Biochemist: What surface does this 63-residue minibinder cover on its target, a Rieske domain-containing protein from Bacteroidota?

The target is: MKKLSLLLVLLLLLGCNKSDDNNNCNFLLNVGVNLTVNINLPQFSQLQFANNPVRVEGQGNEGLILIRGIGDNILAWDGADPNHSPGPCSALQLNGIDAECGCDDGNIYNLVTGQLVSQTNQPCTLKPYRVESLGNNTFLVTN

The starting binder is: SEKDKMAVKKLTNVELQARYLNPKVVLAEARRSGAEPSIVKAIEDYVELAKEEIEERKRNGDQ

Backbone model:
């Protein structure tokens, strides 16, 4: 009985190795995001096509980057380099399906996956936002 | 930084106005949530740089 109880305790301790979603990624703030997107409007019409990202100002840390990815899903990312404090140079610049930090750090991210693709050894990936279809080519972007 | 100053100058007037207003919101959240002092300071500097560029464009007639 003692050895079985000790084994159960050890199994519980092994189960404590958790998802740390905060892999030393505390540069960006959790500001409120609430944006309604209709892809028939001129500002958003590139989202009718895959891999044509659109930058939207006035939300998140440094705006949002929207992209229609694989499977007709719309993805939303914060427009700030997650490996910097928010600043003018760290606002990501669009280059095809990549987003590039404007500082001299060389950070480049894939907008379809949110993953760092540059060889800069940075720990943080793009900060995501929830996207919900409302029907009629309309989407709600929230956190 | 000098890269920050160059980046601000590349913004359109619409982008600059949005990013000046948006950093104020981010700064308020950073202070409310108790963000690291270095992060708060970086955001304060961002707001000031954007404000300075807005004011410079107004003096030069670049609305």
């Amino acid at each position: 009985m003692k050895k079985l109880s000790l084994l159960l305790v050890l199994l519980l301790l092994l189960g404590c190795n958790k998802s740390d979603d905060n892999n030393n990624c505390n540069f960006l703030l959790n500001v409120g995001v609430n944006l309604t997107v209709n892809i028939n409007l001129p500002q958003f019409s590139q989202l009718q096509f895959a891999n044509n990202p659109v930058r939207v100002e006035g939300q998140g840390n440094e705006g949002l980057i929207l992209i229609r990815g694989i499977g007709d899903n719309i993805l939303a990312w914060d427009g700030a380099d997650p490996n910097h404090s928010p600043g003018p140079c760290s606002a990501l610049q669009l280059n095809g399906i990549d987003a590039e930090c404007g500082c001299d750090d060389g950070n480049i991210y894939n907008l379809v996956t949110g993953q760092l693709v540059s060889q800069t050894n940075q720990p943080c990936t793009l900060k995501p936002y929830r996207v919900e279809s409302l029907g009629n080519n309309t989407f709600l972007v929230t956190n | 930084s000098e890269k920050d100053k160059m980046a601000v100058k590349k913004l359109t007037n619409v982008e600059l106005q949005a990013r000046y207003l948006n950093p104020k919101v981010v700064l308020a959240e950073a202070r409310r949530s108790g963000a690291e002092p270095s992060i708060v300071k970086a955001i304060e500097d961002y707001v000031e740089l954007a404000k300075e560029e807005i004011e410079e464009r107004k003096r030069n007639g670049d609305q």

Structural biologist: Mostly loops. Binder helix 1 lies against target P88, C89, C103 and D104, helix 2 covers target L29, V31 and the stretch around E57 to N61, and helix 3 meets target F27, E62 and P86 to P88. All structures and binding outcomes here are computed, with no experiment behind them.

Biochemist: Tell me whether the first trial, D4N/L21E, affects binding.

Structural biologist: It seems to: predicted binding improves, making this the current lead. In helix 1, N4 keeps the aspartate's hydrogen bond to the target's C89 backbone, while its packing shifts from target P88 and C89 to G87 and P88. Binder position 21 makes no lasting contact either way. A neutral amide may suit that loop better, but neither mutation is tested alone.

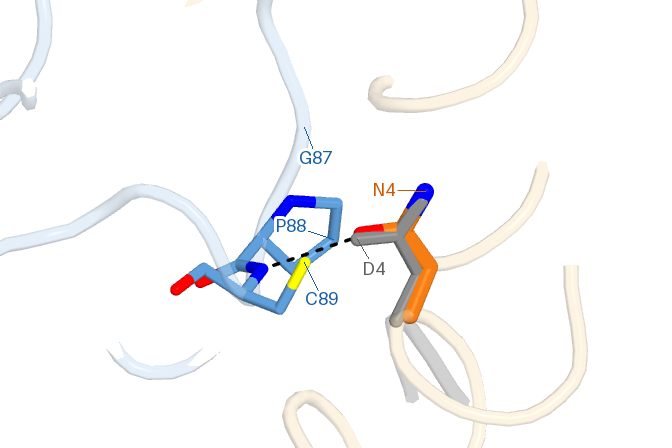
D4N beside target G87, P88 and C89, with the old side chain gray, the new one orange and target residues blue. Here and below, any dashes link polar atoms that lie close in one sampled model; the text follows the consensus of the predictions, so the two can differ.

Biochemist: Does binding survive V26M intact?

Structural biologist: No, it is predicted to weaken sharply. In helix 2, V26 rests against target L29, V31 and N61. Methionine trades V31 for target P86, and binder N22 loses its packing on target G58. The longer chain probably fits poorly where a compact, branched one sits well.

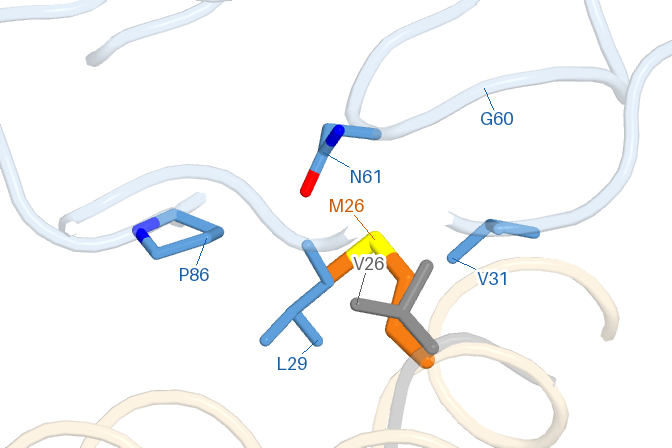
V26M with target L29, V31, G60, N61 and P86.

Biochemist: Is E15R an upgrade over the current lead?

Structural biologist: No, it's a large predicted downgrade. E15, in helix 2, sits near the target's negatively charged E57, so reversing its charge looks attractive. Yet arginine only grazes E57, and the contacts don't explain the drop.

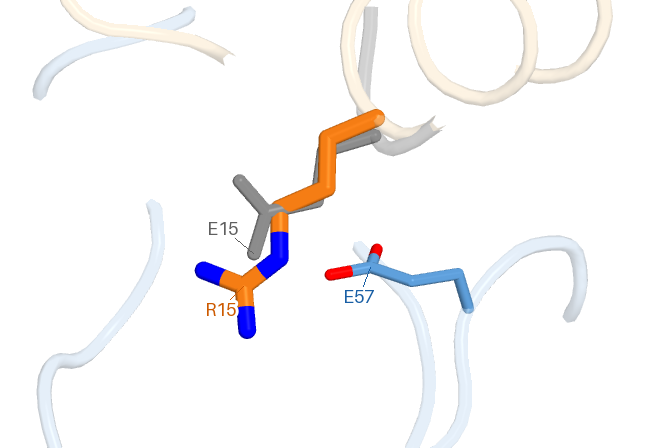
E15R with target E57.

Biochemist: What happens when the binder carries E15K instead?

Structural biologist: Predicted binding stays about level, so the mutation isn't kept. Lysine also removes the like-charge pairing and hardly reaches target E57. Relieving that repulsion seems to earn little, and positive charge alone can't account for arginine's result.

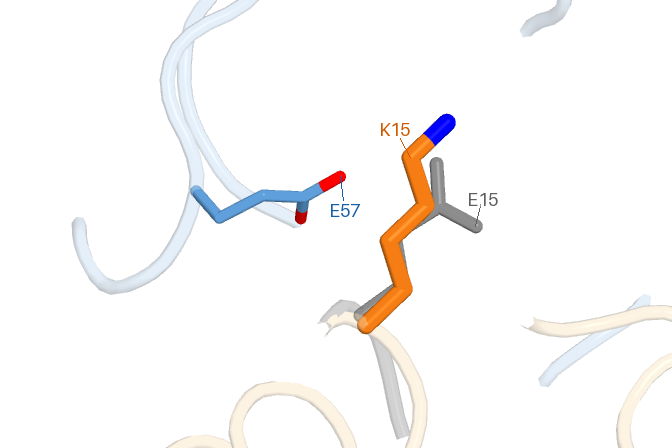
E15K with target E57.

Biochemist: What happens to binding in the E29D variant?

Structural biologist: It is expected to fall steeply. Both acids touch target V31 from helix 2, but with aspartate, binder V26 and A30 lose target L29, and binder I43 loses target P86. The shorter side chain, less favorable in a helix, may disturb how the binder sits.

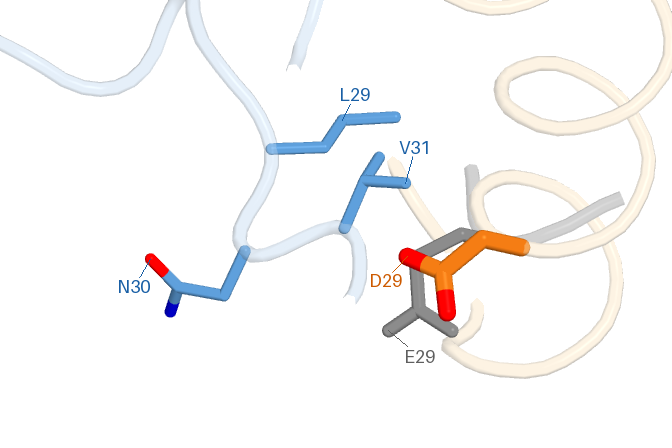
E29D with target L29, N30 and V31.

Biochemist: Tell me whether V26S/E29I affects binding.

Structural biologist: It seems to: predicted binding weakens greatly. The original residues both touch target V31, and the valine also covers target L29 and N61. The variant can't be placed reliably on the target. Serine plausibly gives up nonpolar packing, but either mutation could be responsible.

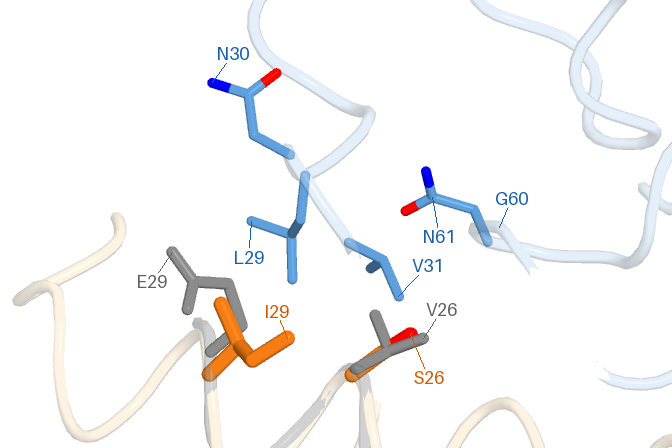
V26S/E29I with target L29, N30, V31, G60 and N61.

Biochemist: Does binding survive K3E intact?

Structural biologist: Yes, essentially intact in the prediction, though the current lead keeps lysine. There, K3 in helix 1 lies against target C89 and C103 and hydrogen-bonds to the C103 backbone. Glutamate keeps that packing, adds target D104 and bonds to its backbone instead. The extra contact may offset bringing two acids together.

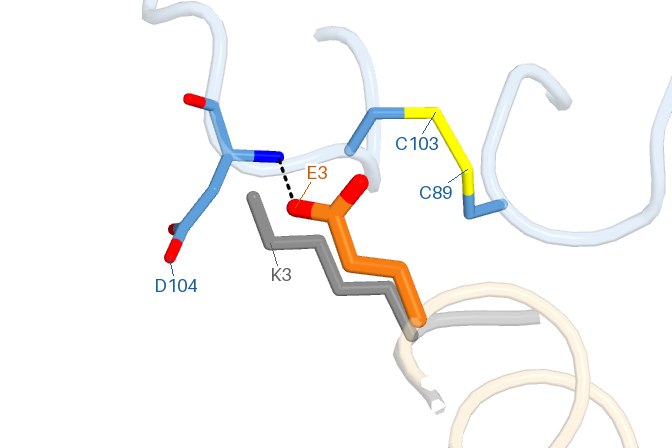
K3E with target C89, C103 and D104.

Biochemist: Is E29V/A30E an upgrade?

Structural biologist: No, it's a severe computed downgrade. Binder E29 and A30 cover target V31 and L29 respectively, and with both replaced no dependable binding arrangement emerges. A charge facing leucine could be costly, as could valine within a helix, but this trial can't separate them.

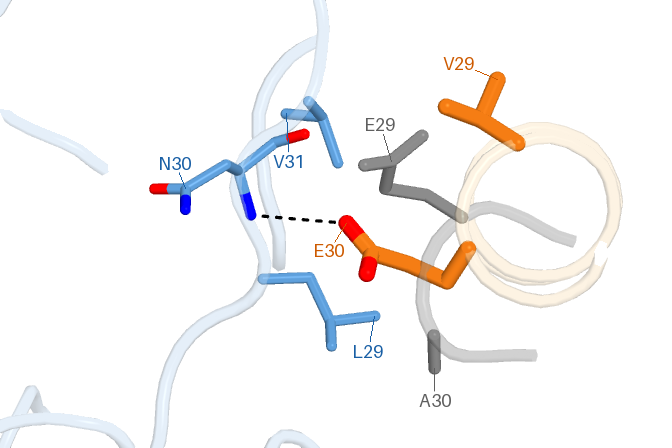
E29V/A30E with target L29, N30 and V31.

Biochemist: What happens when the binder carries A18I?

Structural biologist: Binding is predicted to improve, and this becomes the current lead. Alanine in helix 2 scarcely reaches target E57, whereas isoleucine settles against it, perhaps using the glutamate's nonpolar stem. That apparently outweighs losing the hydrogen bond from binder N22 to the target's N61 backbone.

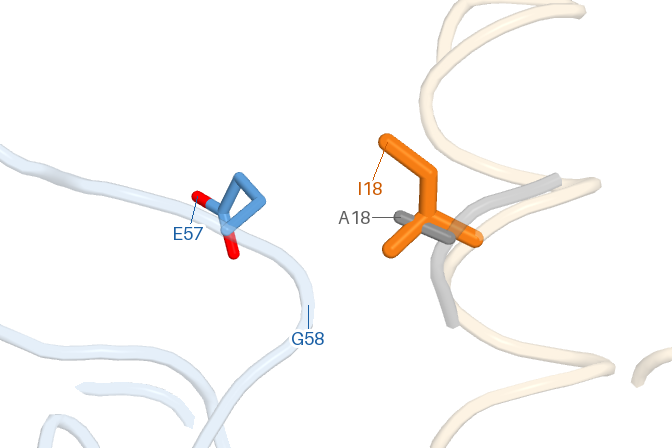
A18I with target E57 and G58.

Biochemist: What happens to binding in the K3Y/E29N variant?

Structural biologist: It drops heavily in the prediction. In the current lead, K3 touches target C89 and forms a salt bridge with target D104, while E29 meets target N30 and V31. Both charges disappear, but the variant's placement is too uncertain to show which loss matters.

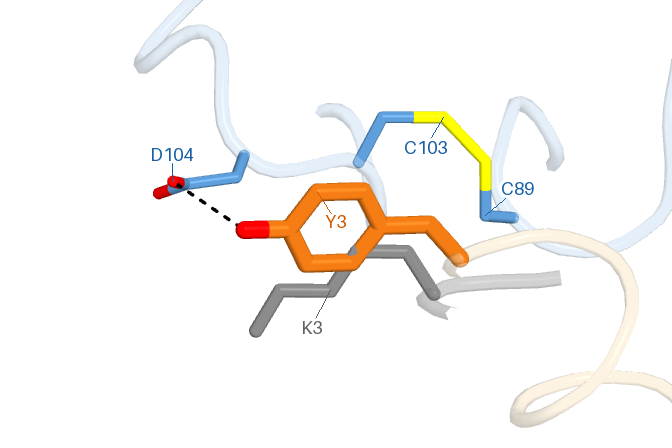
K3Y with target C89, C103 and D104.

Biochemist: Tell me whether I18A/D62Q affects binding.

Structural biologist: It seems to: modelled binding weakens. The restored alanine still touches target E57, but binder E15 is again close to that acid. Binder N22 regains its bond to target N61 and binder A42 meets target P86, evidently without compensating. Binder position 62, in a loop, has no stable contact in either form. Given the earlier gain from A18I, losing isoleucine is the likelier cause.

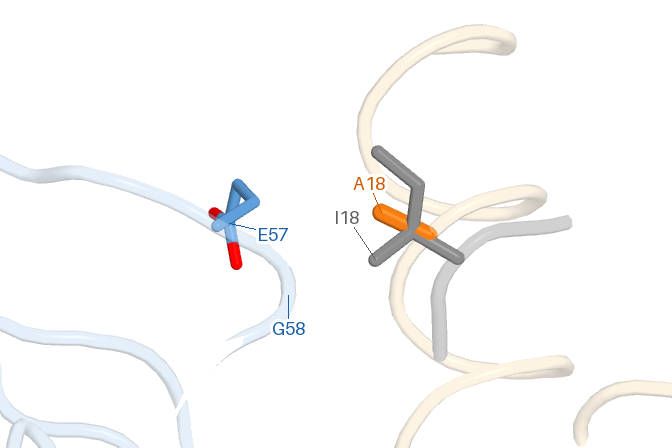
I18A with target E57 and G58.

Biochemist: Does binding survive A42T intact?

Structural biologist: No, it is expected to weaken substantially. A42, in helix 3, just brushes target S85 and P86, while threonine makes firmer contact with S85. There may be little room for anything larger than alanine beside this loop.

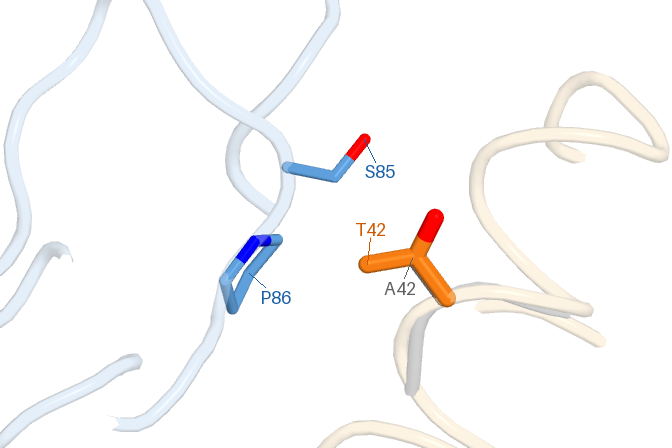
A42T with target S85 and P86.

Biochemist: Is N4H an upgrade over the current lead?

Structural biologist: No, it's a predicted sideways move, and asparagine stays. Histidine preserves the hydrogen bond to the target's C89 backbone and spreads its packing from target P88 onto G87 and C89. The shared bond may matter more than the added surface.

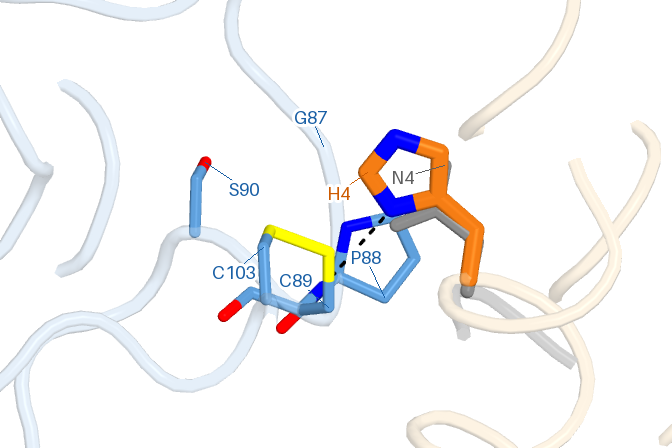
N4H with target G87, P88, C89, S90 and C103.

Biochemist: What happens when the binder carries A42R/I43L?

Structural biologist: Predicted binding deteriorates badly. In helix 3, leucine touches target P86 as isoleucine does, and arginine leans on target S85. Binder N22 also recovers its bond to target N61. The echo of A42T suggests crowding at position 42, though leucine's different shape could contribute.

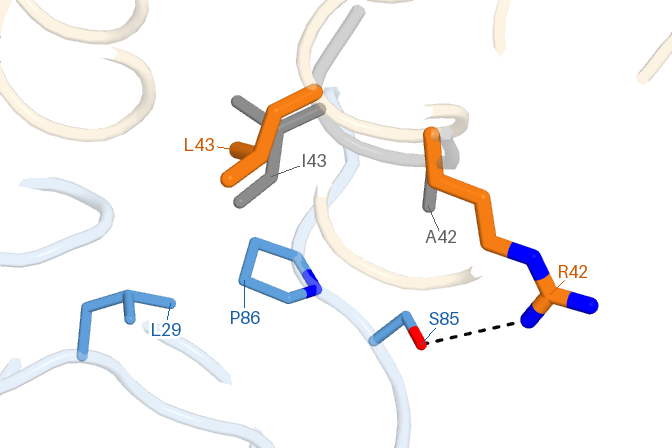
A42R/I43L with target L29, S85 and P86.

Biochemist: What happens to binding in the N4H/A7F variant?

Structural biologist: It is computed to go down a long way. A7, in helix 1, sits against target P88 and C89, and phenylalanine extends to target G102 as well. Binder H4 now lacks the backbone bond to target C89, and binder K3 loses that residue too, although binder N22 and Y46 gain contacts with target N61 and P86 respectively. Since N4H alone changes little, the bulky ring probably displaces helix 1.

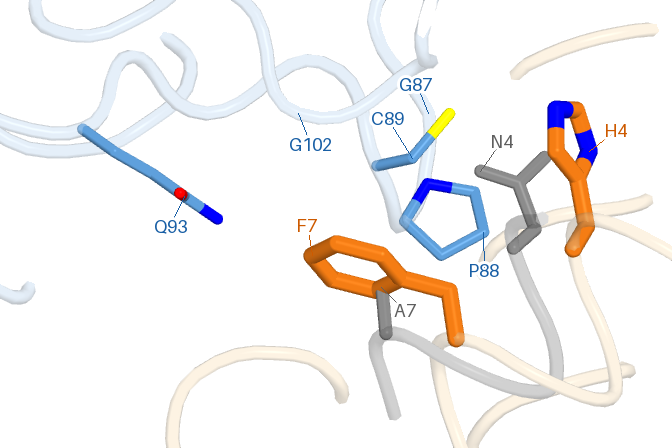
N4H/A7F with target G87, P88, C89, Q93 and G102.

Biochemist: Tell me whether E15K/P23K affects binding.

Structural biologist: It seems to: predicted binding improves greatly, and both mutations enter the current lead. Neither original residue holds a steady contact from helix 2. K23 now forms a salt bridge with target E62 and a hydrogen bond to the target's N61 backbone, while K15 only skims target E57. Binder N22, I39 and A42 also gain packing on target Q59, N26 and P86 respectively. E15K alone makes little difference on an earlier lead, so P23K probably drives the gain, perhaps partly by freeing the helix of a proline.

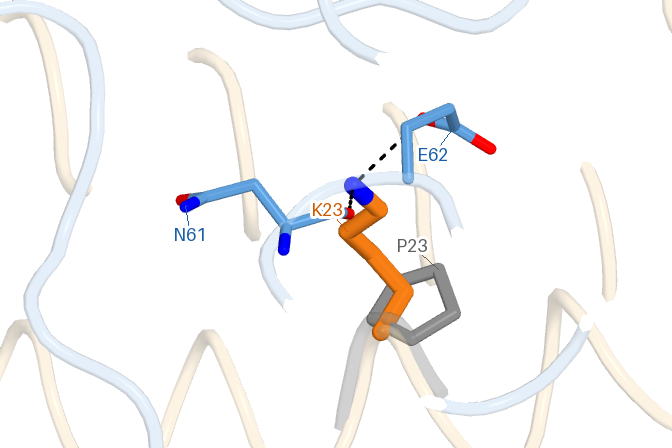
P23K with target N61 and E62.

Biochemist: Which design comes out best overall?

Structural biologist: The one carrying D4N/E15K/A18I/L21E/P23K. Its predicted binding is far better than the starting design's, and its interface is modelled with confidence.

Its sequence is: SEKNKMAVKKLTNVKLQIRYENKKVVLAEARRSGAEPSIVKAIEDYVELAKEEIEERKRNGDQ

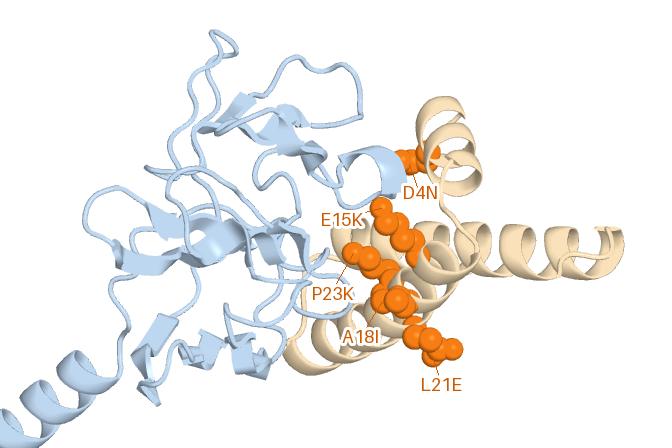
The whole final complex, with the target pale blue, the binder pale orange and side chains that differ from the start as orange spheres.

Biochemist: So what does this target want from a binder?

Structural biologist: The predictions favor close engagement of the target's E57 to E62 stretch. That means a nonpolar isoleucine at binder position 18 against E57 and a lysine at 23 pairing with E62. Alongside them, binder R19 bridges both acids, N22 bonds to the target's G60 backbone, and Y46 bonds to target E62, though those three are never varied.

At the target's S85 to C89 loop, they favor a backbone hydrogen-bonding partner such as asparagine or histidine at binder position 4 and small alanines at 7 and 42, with binder V8 and I43 covering the prolines. Over target L29 and V31, they favor keeping binder V26, E29 and A30, since every trial altering that group fares much worse.

Binder position 3 accepts lysine or glutamate, as does 15. The predictions argue against arginine at 15, added bulk at 7 or 42, a longer side chain at 26 and a shorter one at 29.